Minibinder design against CdiI

The target is CdiI from Gammaproteobacteria.

Target sequence: MADFEYYIKVGMALRCNSEGLWYLSMGDQVFFLQEEESFWRVLVLLEKPYEEVREKLEGGFCYLNVVLAGLDSESDYWIGLALSWIEQGGVEVSDVLLARLEGVVEGRSASQKNRHKAFSVLRKTGG

Starting binder sequence: MKERVKESLKKIIELLEEAGYEDDPLFEIIVRNANELIQFVDEVDNSEESKREIKRILKKFPKMVRVLPGLSPEVQKILDELEN

All structures and binding outcomes here are computed predictions, which only experiments could confirm.

1. The first trial makes the mutation D24N in a binder loop, where D24 forms a salt bridge with target R41. The design ranks far worse than the parent sequence, the best design so far. The neutral N24 only grazes target M26, the binder shifts, and hydrogen bonds to the backbone of target S73 and R108 disappear. In this setting, the charge pair probably helps hold the binder in place.

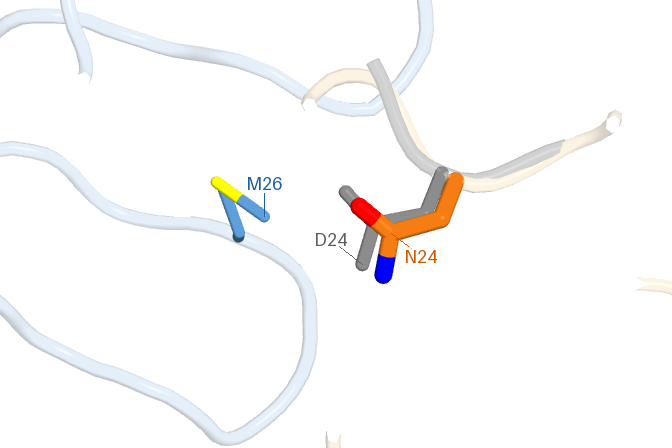
D24N near target M26, with the old binder laid onto the new pose, the old side chain in gray, the new one in orange and the target's residues in blue. These views use one predicted model apiece and draw its polar contacts as dashes; the discussion ignores those that don't recur across predictions.

2. I29M changes a helix 2 residue that rests against target L43 and W78. By the model, this variant is less likely to bind. Methionine reaches the same partners, but binder L26 and V67 lose contact with target W40. A flexible, unbranched chain may seat the helix less well than isoleucine does.

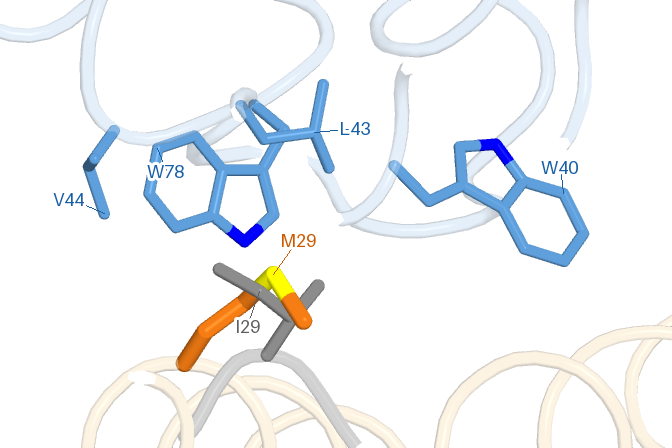
I29M with target W40, L43, V44 and W78.

3. This trial combines E36D in helix 2 with R56N and K60Q in helix 3. Binder E36 hydrogen-bonds to target S75 and the D76 backbone, while R56 and K60 form salt bridges with target E74 and D72, respectively. The combination ranks worse. D36 keeps only the bond to S75, N56 hardly reaches E74, and Q60 hydrogen-bonds to D72. Removing positive charge opposite an acidic patch is a plausible cost, though the mutations are not tested separately.

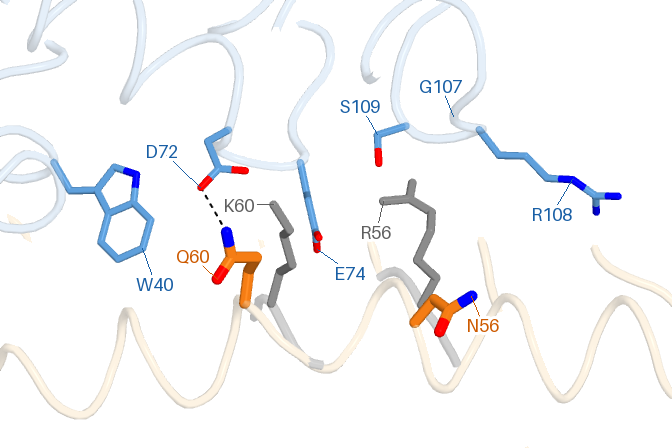
K60Q and R56N with nearby target residues, including W40, D72 and E74.

4. D24N is now paired with E28H in helix 2 and K51L in helix 3. In the parent sequence, D24 pairs with target R41, E28 brushes target V44, and K51 has no lasting target contact. The design ranks about the same and is not carried forward. N24 again lacks the salt bridge, but H28 hydrogen-bonds to target E47 and lies against W78, and binder P25 and L26 gain packing. Since D24N alone is costly, its companions apparently compensate, with H28 the likelier contributor because L51 does not engage the target.

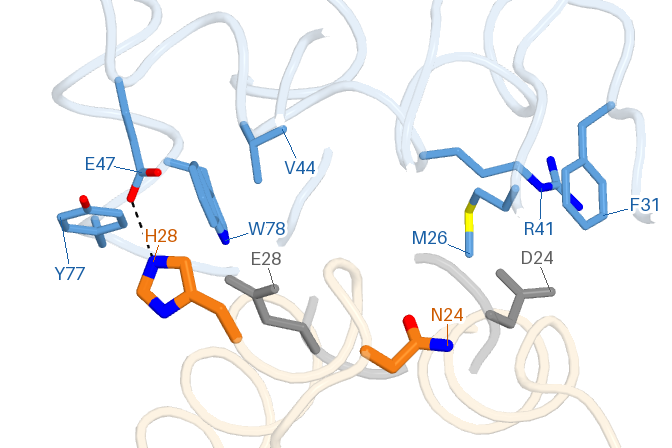
E28H and D24N among target residues including M26, R41, V44, E47 and W78.

5. L26W replaces a helix 2 leucine that touches target W40. The model finds binding far less likely. It cannot place the binder reliably, so there are no new contacts to interpret. One possibility is that the indole ring is too large for the space leucine occupies.

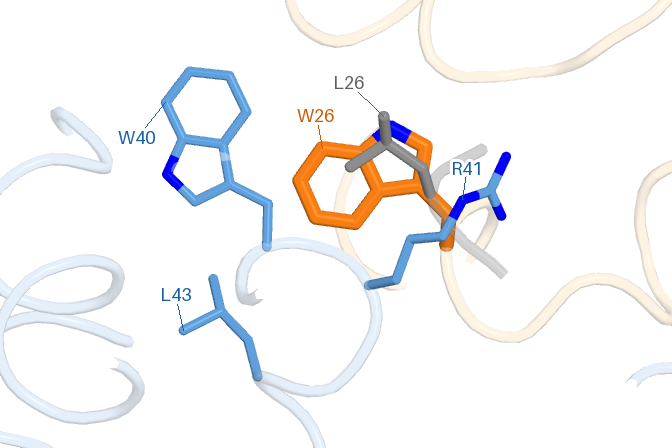
L26W with target W40, R41 and L43.

6. L26A, E36F and F40I all alter helix 2. Binder L26 contacts target W40, E36 hydrogen-bonds to target S75 and D76, and F40 leans on target R108. This design ranks far worse, and no dependable binding arrangement emerges. Alanine offers less packing surface and phenylalanine cannot make glutamate's hydrogen bonds, but the blame cannot be assigned to any single mutation.

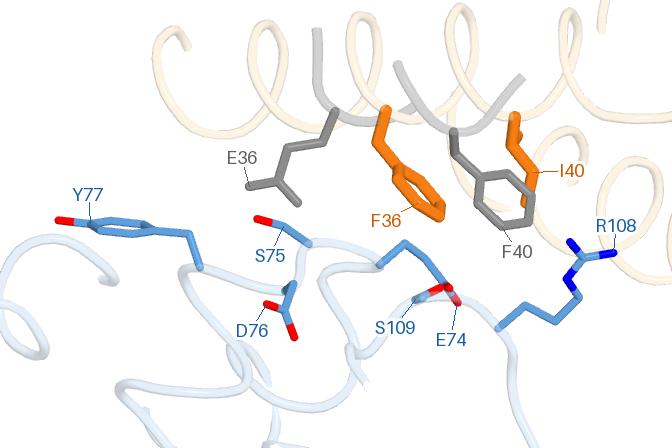
E36F and F40I near target S75, D76, Y77 and R108.

7. P62Y replaces a helix 3 proline that makes no consistent contact with the target. The variant ranks better and becomes the parent sequence. Y62 has no steady partner either. Elsewhere, binder E36 gains a hydrogen bond to the backbone of target Y77, and binder M64 loses contact with target S73. These contacts do not clearly explain the gain. Proline interrupts helical hydrogen bonding, so replacing it may steady the helix that carries binder K60, K63 and M64.

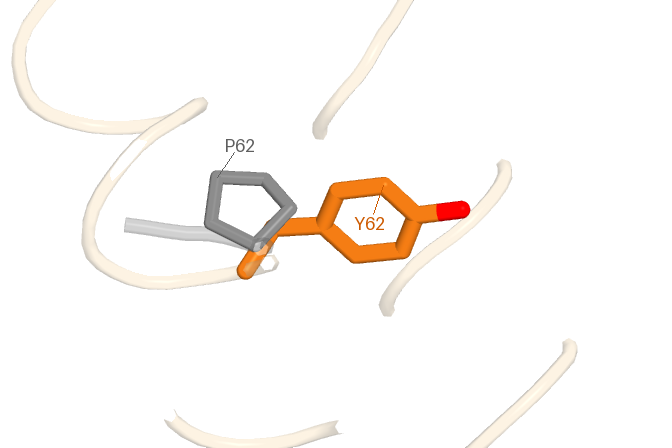
P62Y, with no target residue close enough to be drawn.

8. D24N, K63R and G70P are made together. Binder D24 is the loop residue that pairs with target R41 in the starting design, K63 in helix 3 touches target W40 and forms a salt bridge with E37, and G70 sits in a loop without a stable partner. By the model, the result is more likely to bind, and all three mutations join P62Y in the parent sequence. R63 keeps lysine's contacts, N24 only skims target M26, and P70 now packs against target Q29 and F31. Binder L26 also trades target W40 for M26. The proline's added surface and a stiffer loop may outweigh the lost charge at 24, although its effect is not isolated.

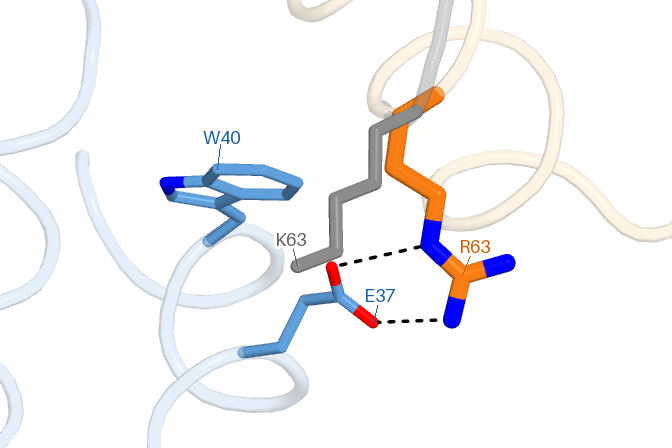
K63R with target E37 and W40.

9. L68E puts an acid in place of a helix 3 leucine nestled against target W40 and R41. The design ranks far worse. E68 loses both contacts and only just reaches target F31, forming no salt bridge with R41. The site appears to need nonpolar packing, despite the arginine's charge.

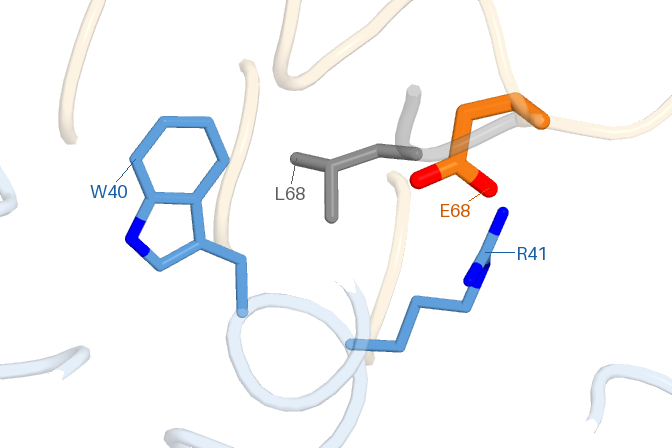
L68E with target W40 and R41.

10. This trial makes V44S and L71G in binder loops and S50N in helix 3. Binder V44 lightly touches target R108, S50 hydrogen-bonds to it, and L71 has no persistent target contact. Binding is less likely, according to the model. N50 keeps the hydrogen bond and binder E49 gains a salt bridge with R108, while S44 and G71 have no steady partners. The contacts do not explain the decline; losing hydrophobic side chains may loosen the binder's own loops.

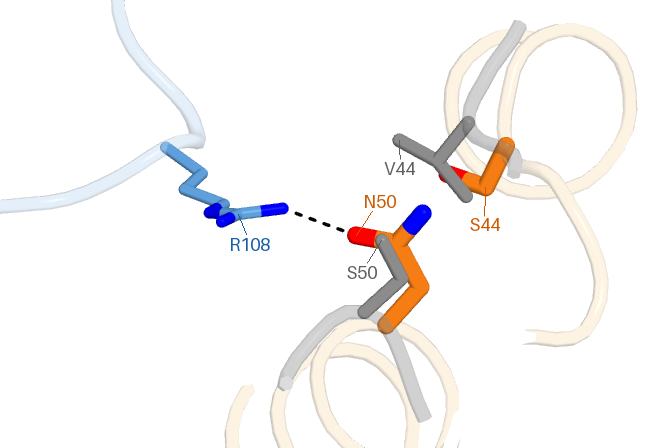
S50N and V44S with target R108.

11. M64A shortens a helix 3 residue that lies against target W40 and S73 in the current parent sequence. It ranks far worse. Alanine still touches W40 but no longer reaches S73, and neighboring binder R63 loses its packing against target E37 and W40. Methionine's length probably fills a space and supports the contacts around it.

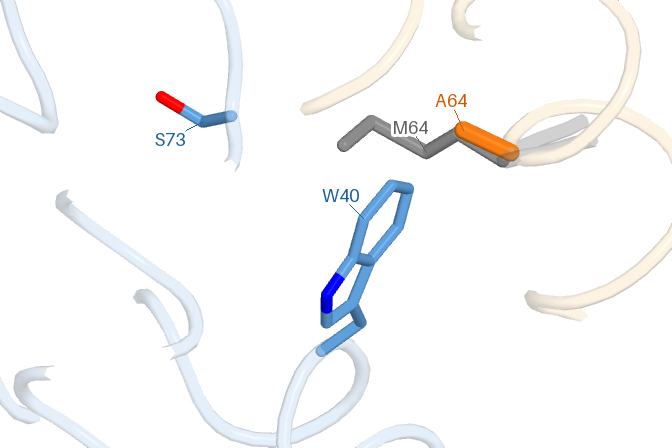
M64A with target W40 and S73.

12. I29F and R32V in helix 2 accompany E49D in helix 3. Binder I29 contacts target L43, V44 and W78, R32 lies along target Y77 and W78, and E49 grazes target R108. The model rates this design far less likely to bind. F29 retains only W78 and V32 only Y77, while D49 remains marginal. A poorer fit of helix 2 to this hydrophobic surface is a reasonable explanation, though the individual effects are unknown.

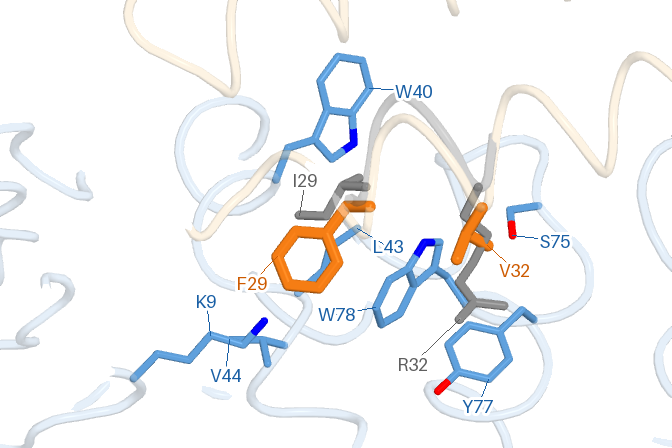
I29F and R32V among target residues including L43, V44, Y77 and W78.

13. L26E, R32F and S50Q are combined. Binder L26 now rests on target M26 and R41, R32 lies on target Y77 and W78, and S50 hydrogen-bonds to target R108. The variant ranks far worse, and its position on the target is too uncertain to read contacts from. Burying a charge at binder position 26 could be responsible, but so could either of the other mutations.

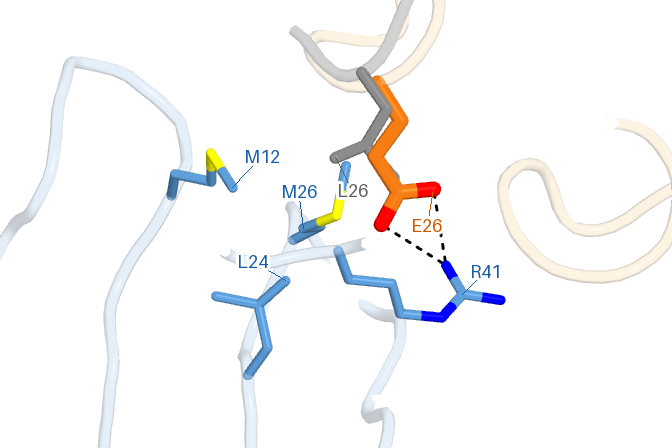
L26E with target M12, L24, M26 and R41.

14. E28L removes a helix 2 glutamate that forms a salt bridge with target K9 but also lies near the negatively charged target E47. The mutant ranks worse. Leucine finds no lasting partner, which suggests that the attraction to K9 is worth more than relief from the repulsion by E47.

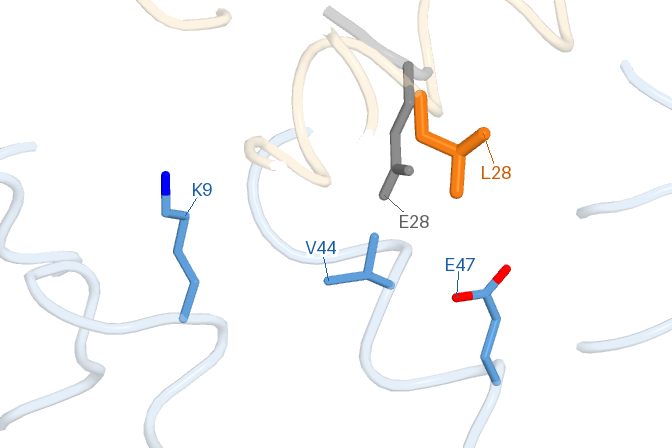
E28L with target K9, V44 and E47.

15. M64V puts a short, branched residue where the binder's methionine spans target W40 and S73. By the model, it is less likely to bind. Like alanine, valine keeps W40 and loses S73, although the penalty is smaller. Its extra bulk may fill part of the space without matching methionine's reach.

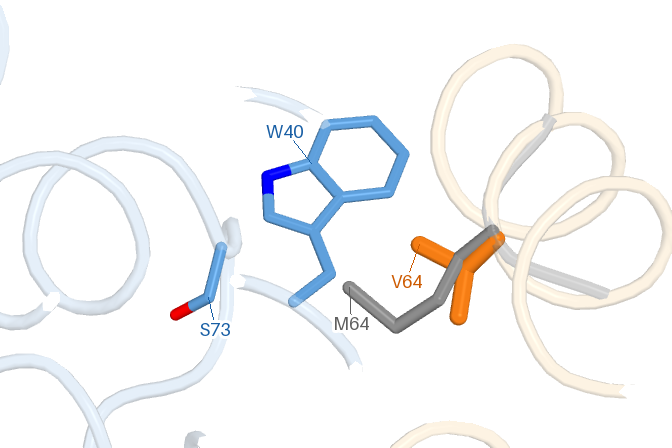
M64V with target W40 and S73.

16. I57V, K60M and V67M run along helix 3. Binder I57 touches target E74, K60 forms salt bridges with target D72 and E74 and contacts W40, and V67 sits against target E37 and W40. Together the mutations rank far worse. V57 keeps its contact, M60 packs against W40 and E74 but loses D72 and the salt bridges, and M67 loses W40. As in trial 3, neutralizing position 60 is a likely cost, though neither trial isolates it.

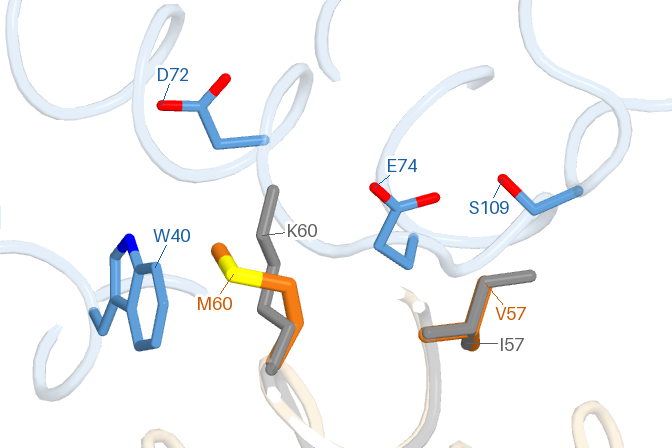
K60M and I57V with target W40, D72, E74 and S109.

17. I29G removes the helix 2 side chain that meets target L43, V44 and W78. Predicted binding becomes far less likely. Glycine makes only glancing contact with W78. It probably leaves the hydrophobic patch uncovered, and its flexibility may also weaken the helix.

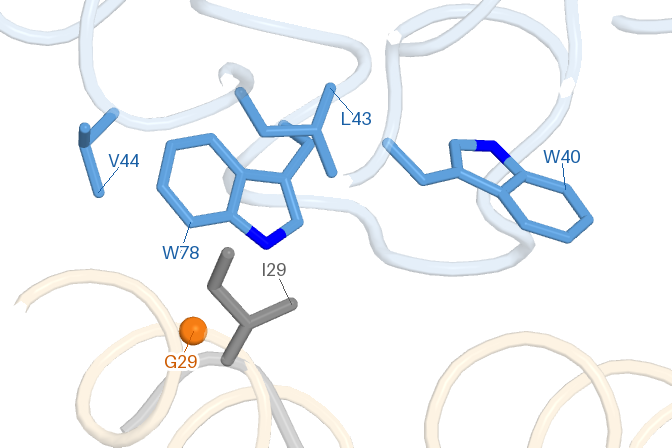
I29G with target W40, L43, V44 and W78.

18. I29L offers the same target residues, L43, V44 and W78, an isomer of the binder's isoleucine. It ranks worse. Leucine keeps L43 and W78 but misses V44, and binder N33 loses its hydrogen bond to the backbone of target S73. Since size is unchanged, the position of the branch seems to matter.

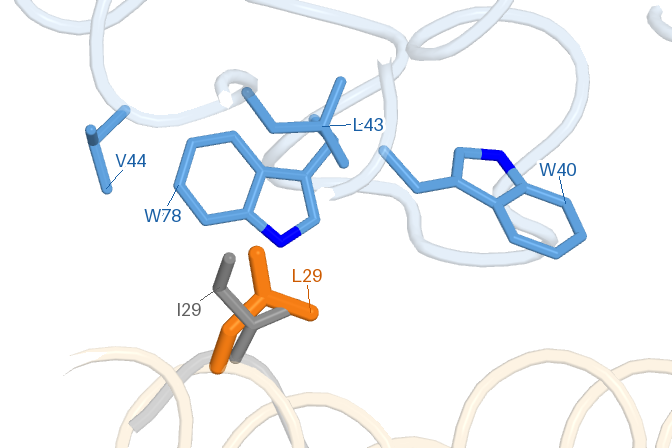
I29L with target W40, L43, V44 and W78.

The best design is the parent sequence established in trial 8, carrying D24N, P62Y, K63R and G70P. It ranks far better than the starting design, and its interface is predicted with confidence.

Final binder sequence: MKERVKESLKKIIELLEEAGYEDNPLFEIIVRNANELIQFVDEVDNSEESKREIKRILKKFYRMVRVLPPLSPEVQKILDELEN

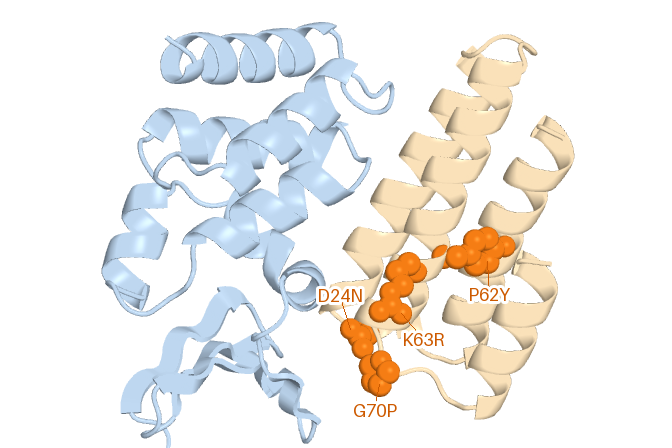
The whole final complex, with the target in pale blue, the binder in pale orange and the side chains that differ from the start as orange spheres.

Against CdiI, the predictions favor closely fitted nonpolar side chains on binder helices 2 and 3. Isoleucine at 29 suits target L43, V44 and W78 better than methionine, leucine or glycine. Methionine at 64 reaches target W40 and S73, leucine at 68 covers target W40 and R41, and leucine at 26 meets target M26 and R41.

Around this core, the favored design keeps complementary charges: binder R56 and K60 face the acidic patch of target D72 and E74, R63 faces target E37, and E28 faces target K9. Binder N33 and E36 hydrogen-bond along the target stretch from S73 to W78, while R32 lies against target Y77 and W78. Tyrosine is preferred to proline at binder position 62, within the helix. Proline at loop position 70 adds packing against target Q29 and F31, though its support comes only from a combined trial.

The predictions argue against tryptophan at binder position 26, leucine at 28, shorter side chains at 64, an acid at 68, and removing the charge at 24 without compensating changes. With less certainty, they also argue against neutralizing K60.